The target is a DUF1902 domain-containing protein from Geobacter sp., and the sequence used here may be one domain of it. The binding site lies mostly on its β-strands and adjoining loops.

Target sequence: MKDDRLVYSAEQQINDEHYCISVYCRSDGRHYAKTFLSETDIIINDGSSLEEVLRIHRDLLPLAVTSRRSREILRSPRQELQEA

Starting binder, an antibody Fv: VH: QVQLQQSDAELVKPGASVKISCKASGYSFSIKQMHWVKQKPEQGLEWIGYILPYDDDIKYNEKFKGKATLTADKSSSTAYMQLNSLTSEDSAVYFCKMFAPHYWGQGTTLTVSS VL: DIVMTQSQKFMSTSLGNRVSVTCKASQNIFFNVAWFQQKPGQSPKTLIYSATNRHSGVPDRFTGSGSGTDFTLTINNVQSEDLAEYFCQQYFSTPWTFGGGTKLEIK

Computed backbone of the complex, before any changes:
Amino acid sequence: MKDDRLVYSAEQQINDEHYCISVYCRSDGRHYAKTFLSETDIIINDGSSLEEVLRIHRDLLPLAVTSRRSREILRSPRQELQEA
Amino acid sequence: QVQLQQSDAELVKPGASVKISCKASGYSFSIKQMHWVKQKPEQGLEWIGYILPYDDDIKYNEKFKGKATLTADKSSSTAYMQLNSLTSEDSAVYFCKMFAPHYWGQGTTLTVSS
Amino acid sequence: DIVMTQSQKFMSTSLGNRVSVTCKASQNIFFNVAWFQQKPGQSPKTLIYSATNRHSGVPDRFTGSGSGTDFTLTINNVQSEDLAEYFCQQYFSTPWTFGGGTKLEIK
């Protein structure tokens, strides 16, 4: 993974957070997009081209973020009420 | 709120080394790329490289390979750039810079003088 | 390496006017451009990311446009505090590169 060629970098804002989309190209020409949500939660989508992985990743990333945020709200509802 | 606090200005002799620090707060340090940028008045801005502290994924601008060494200490949320074999060409302001979102440190002025 | 060209090094305008700072990439970089403002003696401040999106806290008189190779930062209703140098930067591929800058003067 560290030796794969970084071929694309972008950012996407979802709600109030920014996420980095990094796309790597392996030596065999396959691509994967990678975004860290946390140290233990990494979103990876594979494909045959930069265009394909970006389309897939940009479609799925907001859904993944929203799902995790809903779970965190249920765990800590008091923190929601304290912010204006 | 993101803050990037860099170490103080340095005045050093040619041939020495210097280590510039960038202490980050207000975000999850390990999962964001930390970039370094050189600014000279007549030469504009040059990208030096980045480090992703999570797994020490490092990319260098070829021009700075051998000149700069990037490291990170996750326990202190601090990124470092060491510059070696200093010459007057290394005199500049150096910035650390977060990516996604884009935030800049205040800069560290390095003066290399005989 | 991707070259980012800001053909205008200096621009001069009056308060209230509209100015446009341009940046041209040597190849297609899609939307992967940021714009920075640097006031004398200060660190850069991010204005625009992804070619068109305003960074948090940036006044709406700053707008970004363009894609591919041609990018524009437009400052509407120029204010005295807009005296600064403006840089574009591509973050499409390494090495990441900056435009040469455009210094805006206010008469």
């Amino acid at each position: 993974m560290k030796d794969d060629r970084l071929v694309y970098s972008a950012e996407q804002q979802i709600n109030d957070e920014h996420y980095c989309i990094s796309v790597y190209c392996r030596s065999d020409g396959r691509h994967y997009a990678k975004t860290f949500l946390s140290e233990t939660d990494i979103i990876i989508n594979d494909g045959s081209s930069l265009e394909e992985v970006l389309r897939i990743h940009r479609d799925l990333l907001p859904l993944a973020v929203t799902s995790r945020r809903s779970r965190e709200i249920l765990r800590s509802p008091r923190q929601e009420l304290q912010e204006a | 709120q993101v803050q990037l606090q860099q170490s103080d200005a340095e005045l050093v002799k040619p041939g020495a080394s210097v280590k510039i620090s960038c202490k980050a707060s207000g975000y999850s340090f390990s999962i964001k790329q930390m970039h370094w940028v050189k600014q000279k008045p007549e030469q504009g801005l040059e990208w030096i490289g980045y480090i992703l502290p999570y797994d020490d994924d490092i990319k260098y601008n070829e021009k700075f390979k051998g000149k700069a060494t990037l490291t990170a200490d996750k326990s202190s949320s601090t990124a470092y750039m060491q510059l070696n074999s200093l010459t007057s060409e290394d005199s500049a302001v150096y910035f650390c810079k977060m990516f996604a979102p884009h935030y800049w440190g205040q800069g560290t002025t390095l003066t290399v003088s005989s | 390496d991707i070259v980012m060209t800001q053909s205008q090094k200096f621009m001069s305008t009056s308060l209230g006017n509209r100015v446009s700072v341009t940046c041209k990439a040597s190849q297609n970089i899609f939307f992967n451009v940021a714009w920075f403002q640097q006031k004398p003696g200060q660190s850069p401040k991010t204005l625009i990311y992804s070619a068109t999106n305003r960074h948090s806290g940036v006044p709406d008189r700053f707008t970004g446009s363009g894609s591919g190779t041609d990018f524009t930062l437009t400052i509407n209703n120029v204010q005295s505090e807009d005296l600064a140098e403006y840089f574009c930067q591509q973050y499409f591929s390494t090495p990441w590169t900056f435009g040469g800058g455009t210094k805006l003067e206010i008469k």

All structures and binding outcomes here are computed predictions, and none comes from an experiment.

Binder residues are marked HC (heavy chain) or LC (light chain) and numbered sequentially along each chain; unmarked residues belong to the target. At the start, HC CDR1 and CDR2 meet F36 and E39, HC CDR3 lies against H18 and C20, and the LC follows the strand around Y8 and S9. Each variant is built on, and compared with, the parent sequence, meaning the best design so far.

## Variant 1

With HC I31T, HC P101Q and LC Y91N, the binder's predicted hold on the target is much weaker. In the parent, HC I31 rests against F36, S38 and E39, HC P101 against H18, and LC Y91 against S9 and A10. All three replacements are more polar, which may weaken this packing, but the variant cannot be placed reliably on the target.

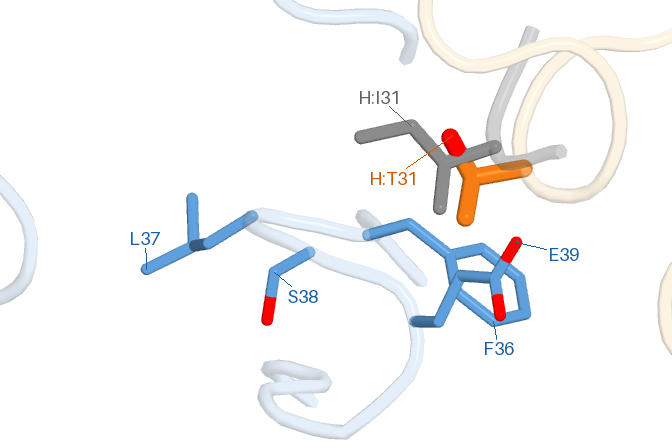
HC I31T near F36, S38 and E39, with the old side chain gray, the new one orange and target residues blue. Dashes in these pictures mark polar contacts in a single prediction; the text goes by what most predictions agree on, which may be fewer bonds.

## Variant 2

For HC D55I, HC F99I and LC F92Y, the computed change in binding is a large decrease. HC D55 has a backbone hydrogen bond with K2, HC F99 covers S9, A10 and C20, and LC F92 lies against Y8. Isoleucine may cover the strands less well than a flat ring, although no dependable pose emerges to show this.

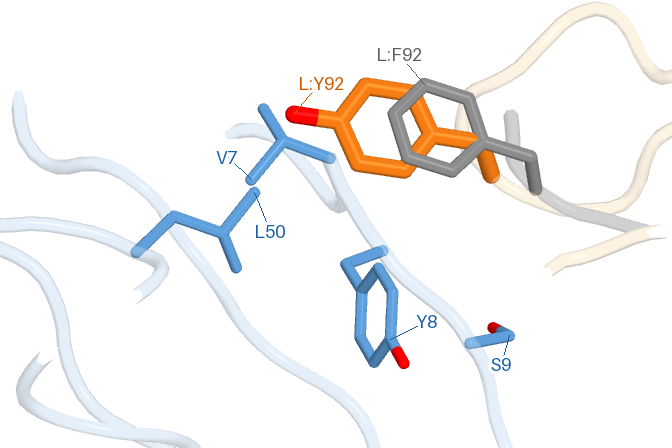
LC F92Y beside V7, Y8 and S9.

## Variant 3

Taken together, HC I31S, LC Y91L and LC F92Y are predicted to make the binder grip far less tightly. Serine offers little surface for F36, leucine removes the ring beside S9 and A10, and tyrosine adds a hydroxyl near Y8. The new contacts are uncertain, and any of these changes could contribute.

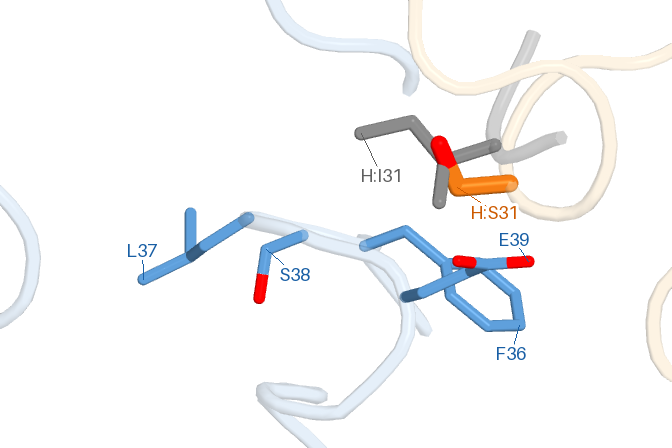
HC I31S beside F36, S38 and E39.

## Variant 4

The combination HC I31L, HC A100L and LC Y91Q is predicted to be strongly affinity-reducing. HC A100 in CDR3 already touches C20 with just a methyl group, so leucine may crowd it. The other changes reshape the contacts with F36 and with S9 and A10. Without a trustworthy pose, crowding remains a guess.

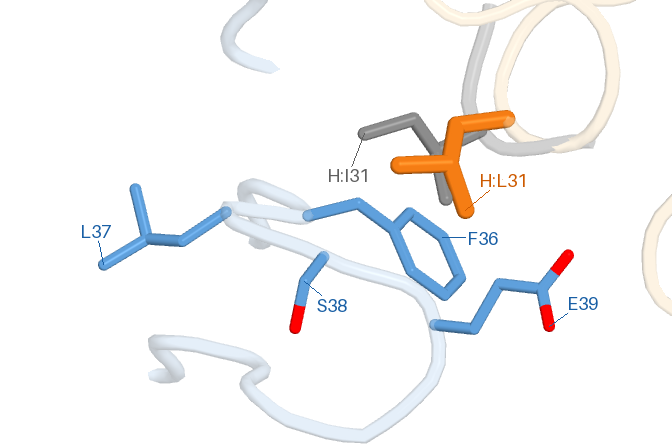
HC I31L beside F36, S38 and E39.

## Variant 5

With HC F99L and HC P101S, the binder is expected to bind much less avidly. Both changes fall in CDR3, removing the ring over A10 and C20 and the proline against H18. Proline also restrains the backbone, so the loop plausibly loses shape as well as contact surface. Its new position is unresolved.

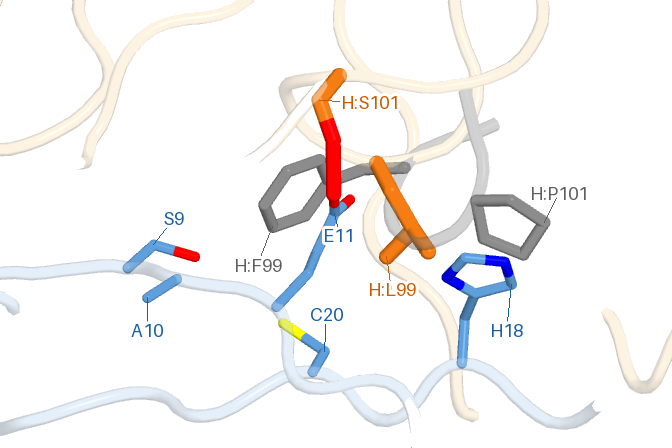
HC F99L and HC P101S with S9, A10, E11, H18 and C20.

## Variant 6

In the HC Y50D, LC S93Y variant, the modelled hold is weaker. HC Y50 in CDR2 packs against L6, whereas the short, charged aspartate hardly reaches this nonpolar residue. The new LC Y93 improves contact with V7, but LC N32 loses its hydrogen bond to the S9 backbone. These losses apparently outweigh the gain.

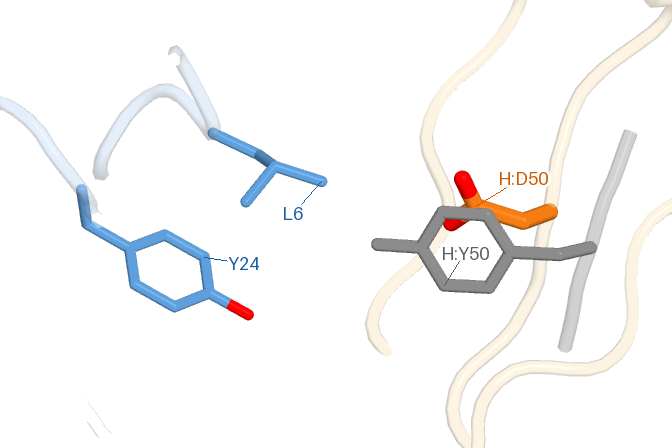
HC Y50D near L6 and Y24.

## Variant 7

For HC S30N, HC Y54M and HC P101K, predicted binding falls sharply. HC S30 hydrogen-bonds to E39, HC Y54 spans F36, E39 and I42, and HC P101 meets H18. Flexible methionine and lysine may be poor substitutes for rigid rings, though the complex is too uncertain to say.

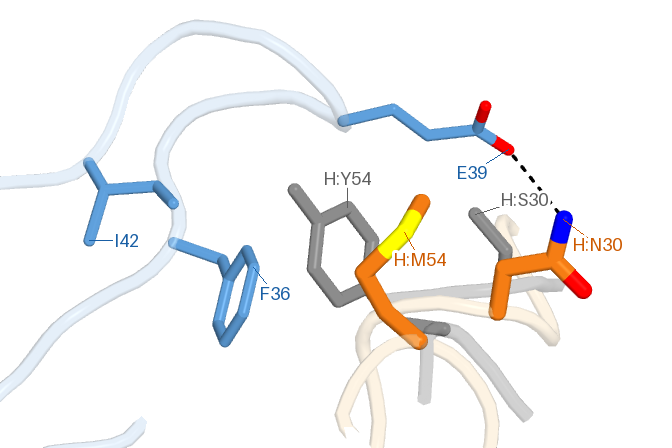
HC Y54M and HC S30N with F36, E39 and I42.

## Variant 8

As a set, HC D55E, HC D57K and HC A100R are expected to loosen binding greatly. HC D57 in CDR2 grazes K2 and Y24, so lysine could put like charges together, while glutamate lengthens the acid near K2. Arginine demands far more room beside C20 than alanine. No convincing pose is available to test these ideas.

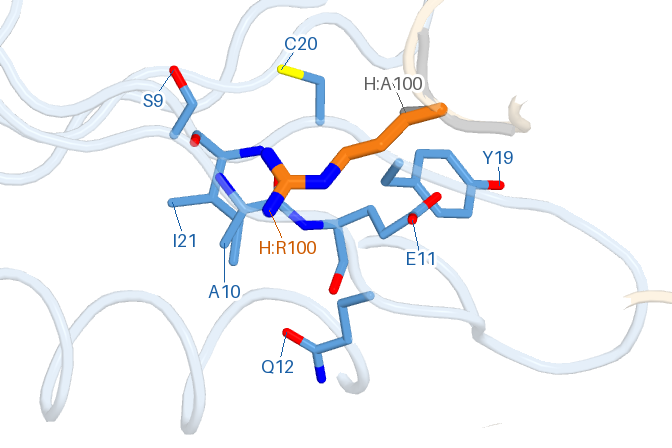
HC A100R, with the variant laid onto the earlier design's pose, among S9, A10, E11, Y19 and C20.

## Variant 9

HC I31T, HC D56F and LC F92W are jointly predicted to reduce affinity severely. HC T31 keeps F36 and E39 but loses S38, and HC F56 gives up a faint contact with K2. LC W92 touches Y8 and now L50, yet the backbone hydrogen bond from this position to S9 disappears, as does the one from LC N32. The larger ring may disturb pairing with the strand.

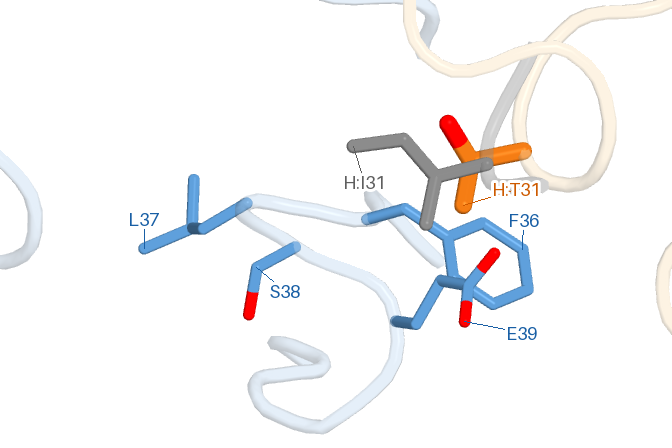
HC I31T with F36, L37, S38 and E39.

## Variant 10

With HC S30L, HC D56G and LC Y91D, the binder is predicted to bind less avidly. Leucine still touches E39 but cannot hydrogen-bond through its side chain, and glycine loses the slight K2 contact. LC D91 only brushes S9, where tyrosine covers both S9 and A10. HC H102 also loses its hydrogen bond to E11, so several losses may add up.

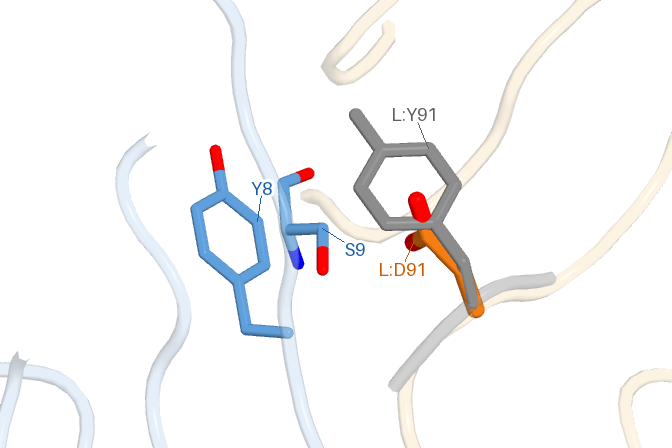
LC Y91D near Y8 and S9, with the old binder laid onto the new pose.

## Variant 11

In the HC D55I, LC Y91D, LC S93D variant, the computed hold is far weaker. Isoleucine removes an acid near K2, while LC CDR3 gains two acids, by S9 and A10 and by V7. Burying charges against these uncharged residues is probably costly, but the binder's placement is unreliable.

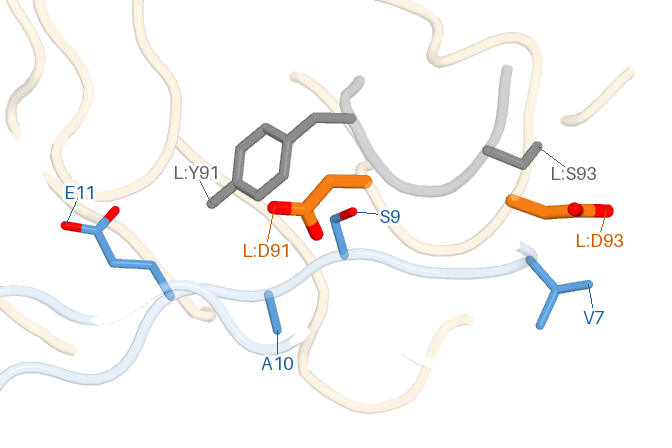
LC Y91D and LC S93D with V7, S9, A10 and E11.

## Variant 12

For HC S30G, HC Y54T and LC N32V, predicted binding decreases. Glycine loses the hydrogen bond to E39, and threonine keeps F36 and E39 but falls short of I42. Valine in LC CDR1 still touches Y8 but lacks the amide that hydrogen-bonds to Y8 and the S9 backbone. HC D55 gains a salt bridge with K34 and contact with F36, apparently too little to compensate.

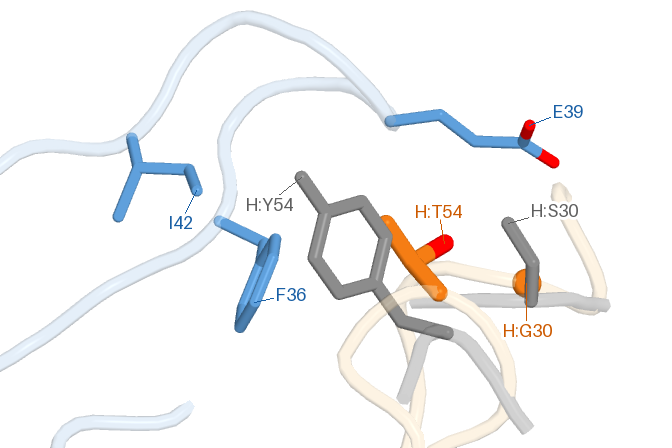
HC Y54T and HC S30G with F36, E39 and I42.

## Variant 13

Together, HC F99E, HC P101G and LC S93T are predicted to bind the target far less tightly. Glutamate replaces the ring over A10 and C20 with a charge near E11, and glycine removes the proline against H18. The threonine change near V7 looks milder. Damage to HC CDR3 is plausible, though no clear pose confirms it.

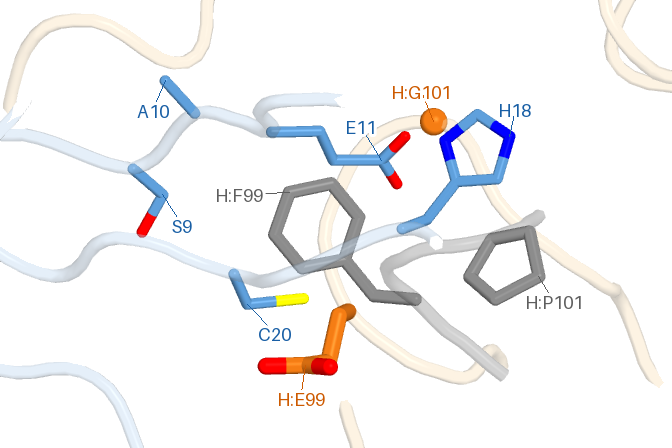
HC F99E and HC P101G with S9, A10, E11, H18 and C20.

## Variant 14

The combination HC L52R, HC H102E and LC H55F is predicted to be affinity-enhancing. Arginine in CDR2 keeps leucine's contact with F36, and its polar tip adds a hydrogen bond to Y24. It sits near the like-charged K34, but HC D55 now forms a salt bridge with that lysine, and HC D57 packs against Y24. LC F55 newly grazes H18.

There are also costs. HC E102 trades a hydrogen bond to E11 for likely repulsion, and HC S30 packs less against E39. Meanwhile, HC F99 shifts from S9 toward E11. The CDR2 network may explain the gain, but no change is tested alone. This variant becomes the parent sequence.

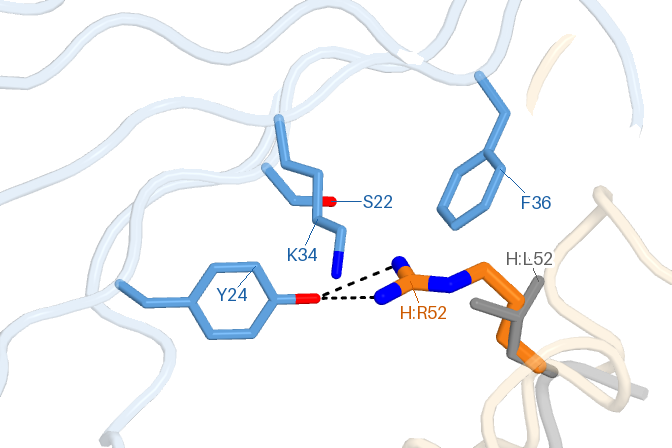
HC L52R with S22, Y24, K34 and F36.

## Variant 15

With HC S30K, HC Y50W and HC D55R, the binder is expected to bind much less avidly. Lysine gains a salt bridge with E39, but tryptophan scarcely touches L6, and HC R55 loses the salt bridge with K34. Hydrogen bonds from HC R52 to Y24 and HC Q33 to S22 also vanish. Extra positive charge beside HC R52 and K34 probably disrupts the network.

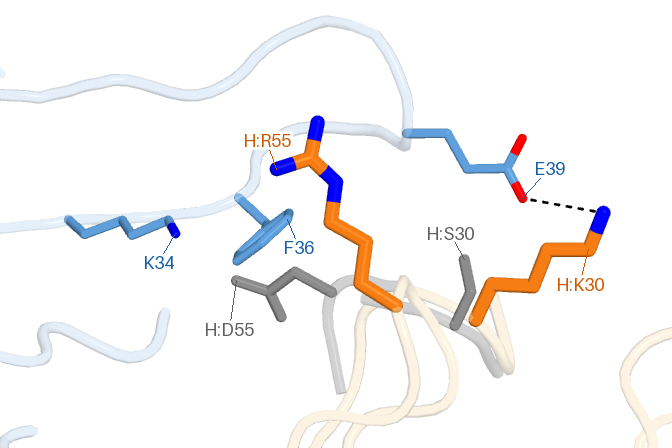
HC S30K and HC D55R with K34, F36 and E39.

## Variant 16

In the LC F30L, LC W96F variant, the predicted hold is stronger. Leucine in CDR1 brushes Y8, where phenylalanine has no lasting contact, and the smaller ring at LC 96 still packs against S9. LC Y91 gains a backbone hydrogen bond to S9, while HC Q33 loses its bond to S22. Smaller side chains may let the LC settle better against the strand. Both changes are carried into the parent sequence.

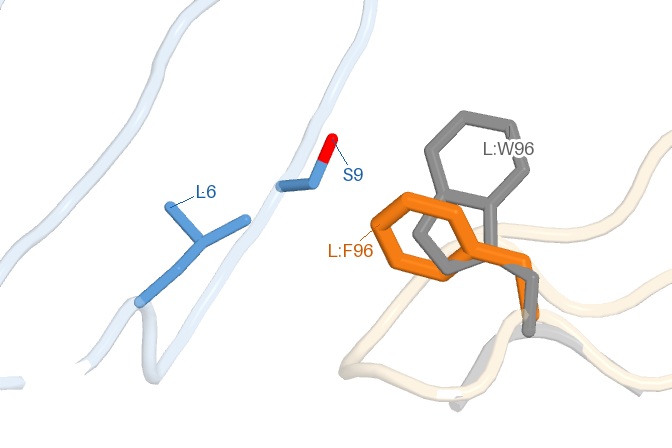
LC W96F near L6 and S9.

## Variant 17

For LC F31N and LC Y49T, predicted binding is about unchanged. Asparagine loses a marginal contact with R58. Threonine, in the framework, keeps E11 but gives up tyrosine's contacts with H18 and Q13, including a hydrogen bond. The contact of HC F99 with E11 and the bond from LC Y91 to S9 also go. The contacts do not explain why these losses cost so little. The parent sequence stays.

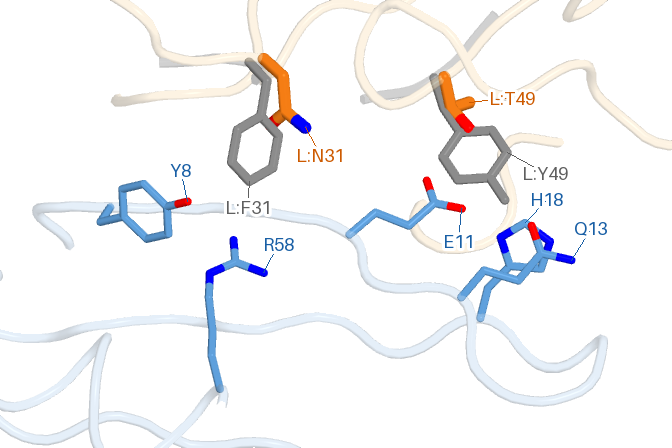
LC Y49T and LC F31N with Y8, E11, Q13, H18 and R58.

## What the predictions favor

The best design is variant 16, which carries HC L52R, HC H102E, LC F30L, LC H55F and LC W96F. It has a confidently modelled interface and is predicted to bind far better than the start.

Final sequence: VH: QVQLQQSDAELVKPGASVKISCKASGYSFSIKQMHWVKQKPEQGLEWIGYIRPYDDDIKYNEKFKGKATLTADKSSSTAYMQLNSLTSEDSAVYFCKMFAPEYWGQGTTLTVSS VL: DIVMTQSQKFMSTSLGNRVSVTCKASQNILFNVAWFQQKPGQSPKTLIYSATNRFSGVPDRFTGSGSGTDFTLTINNVQSEDLAEYFCQQYFSTPFTFGGGTKLEIK

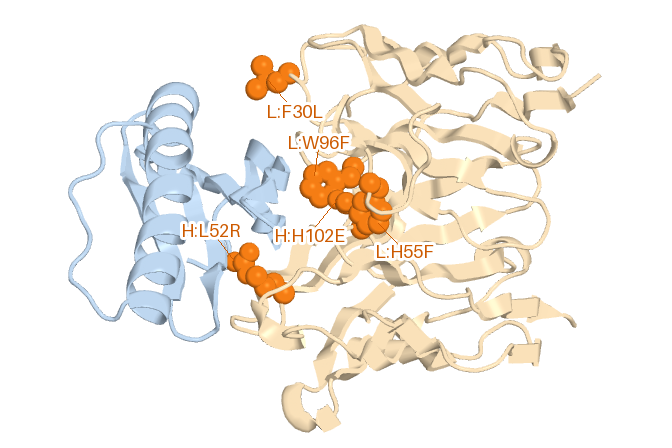
The final complex, with the target pale blue, the binder pale orange and side chains that differ from the start as orange spheres.

Because the changes come in groups, the preferences at single positions are inferences. Along Y8, S9 and A10, the predictions favor an amide at LC N32 and aromatic rings at LC Y91, F92 and F96, with hydrogen bonds to S9 intact. Against C20 and H18, they favor a CDR3 that keeps aromatic HC F99, small HC A100 and rigid HC P101.

Around F36 and E39, they favor nonpolar HC I31, aromatic HC Y54 and a hydrogen bond from HC S30, while HC Y50 covers L6. Y24 and K34 suit a polar network of HC R52 with the acids HC D55 and D57. LC F31 and Y49 appear more tolerant of change.

The predictions argue against stripping the rings from either CDR3, adding bulk at HC 100, reversing the charge facing K34, or giving up hydrogen bonds to the S9 backbone in exchange for more packing.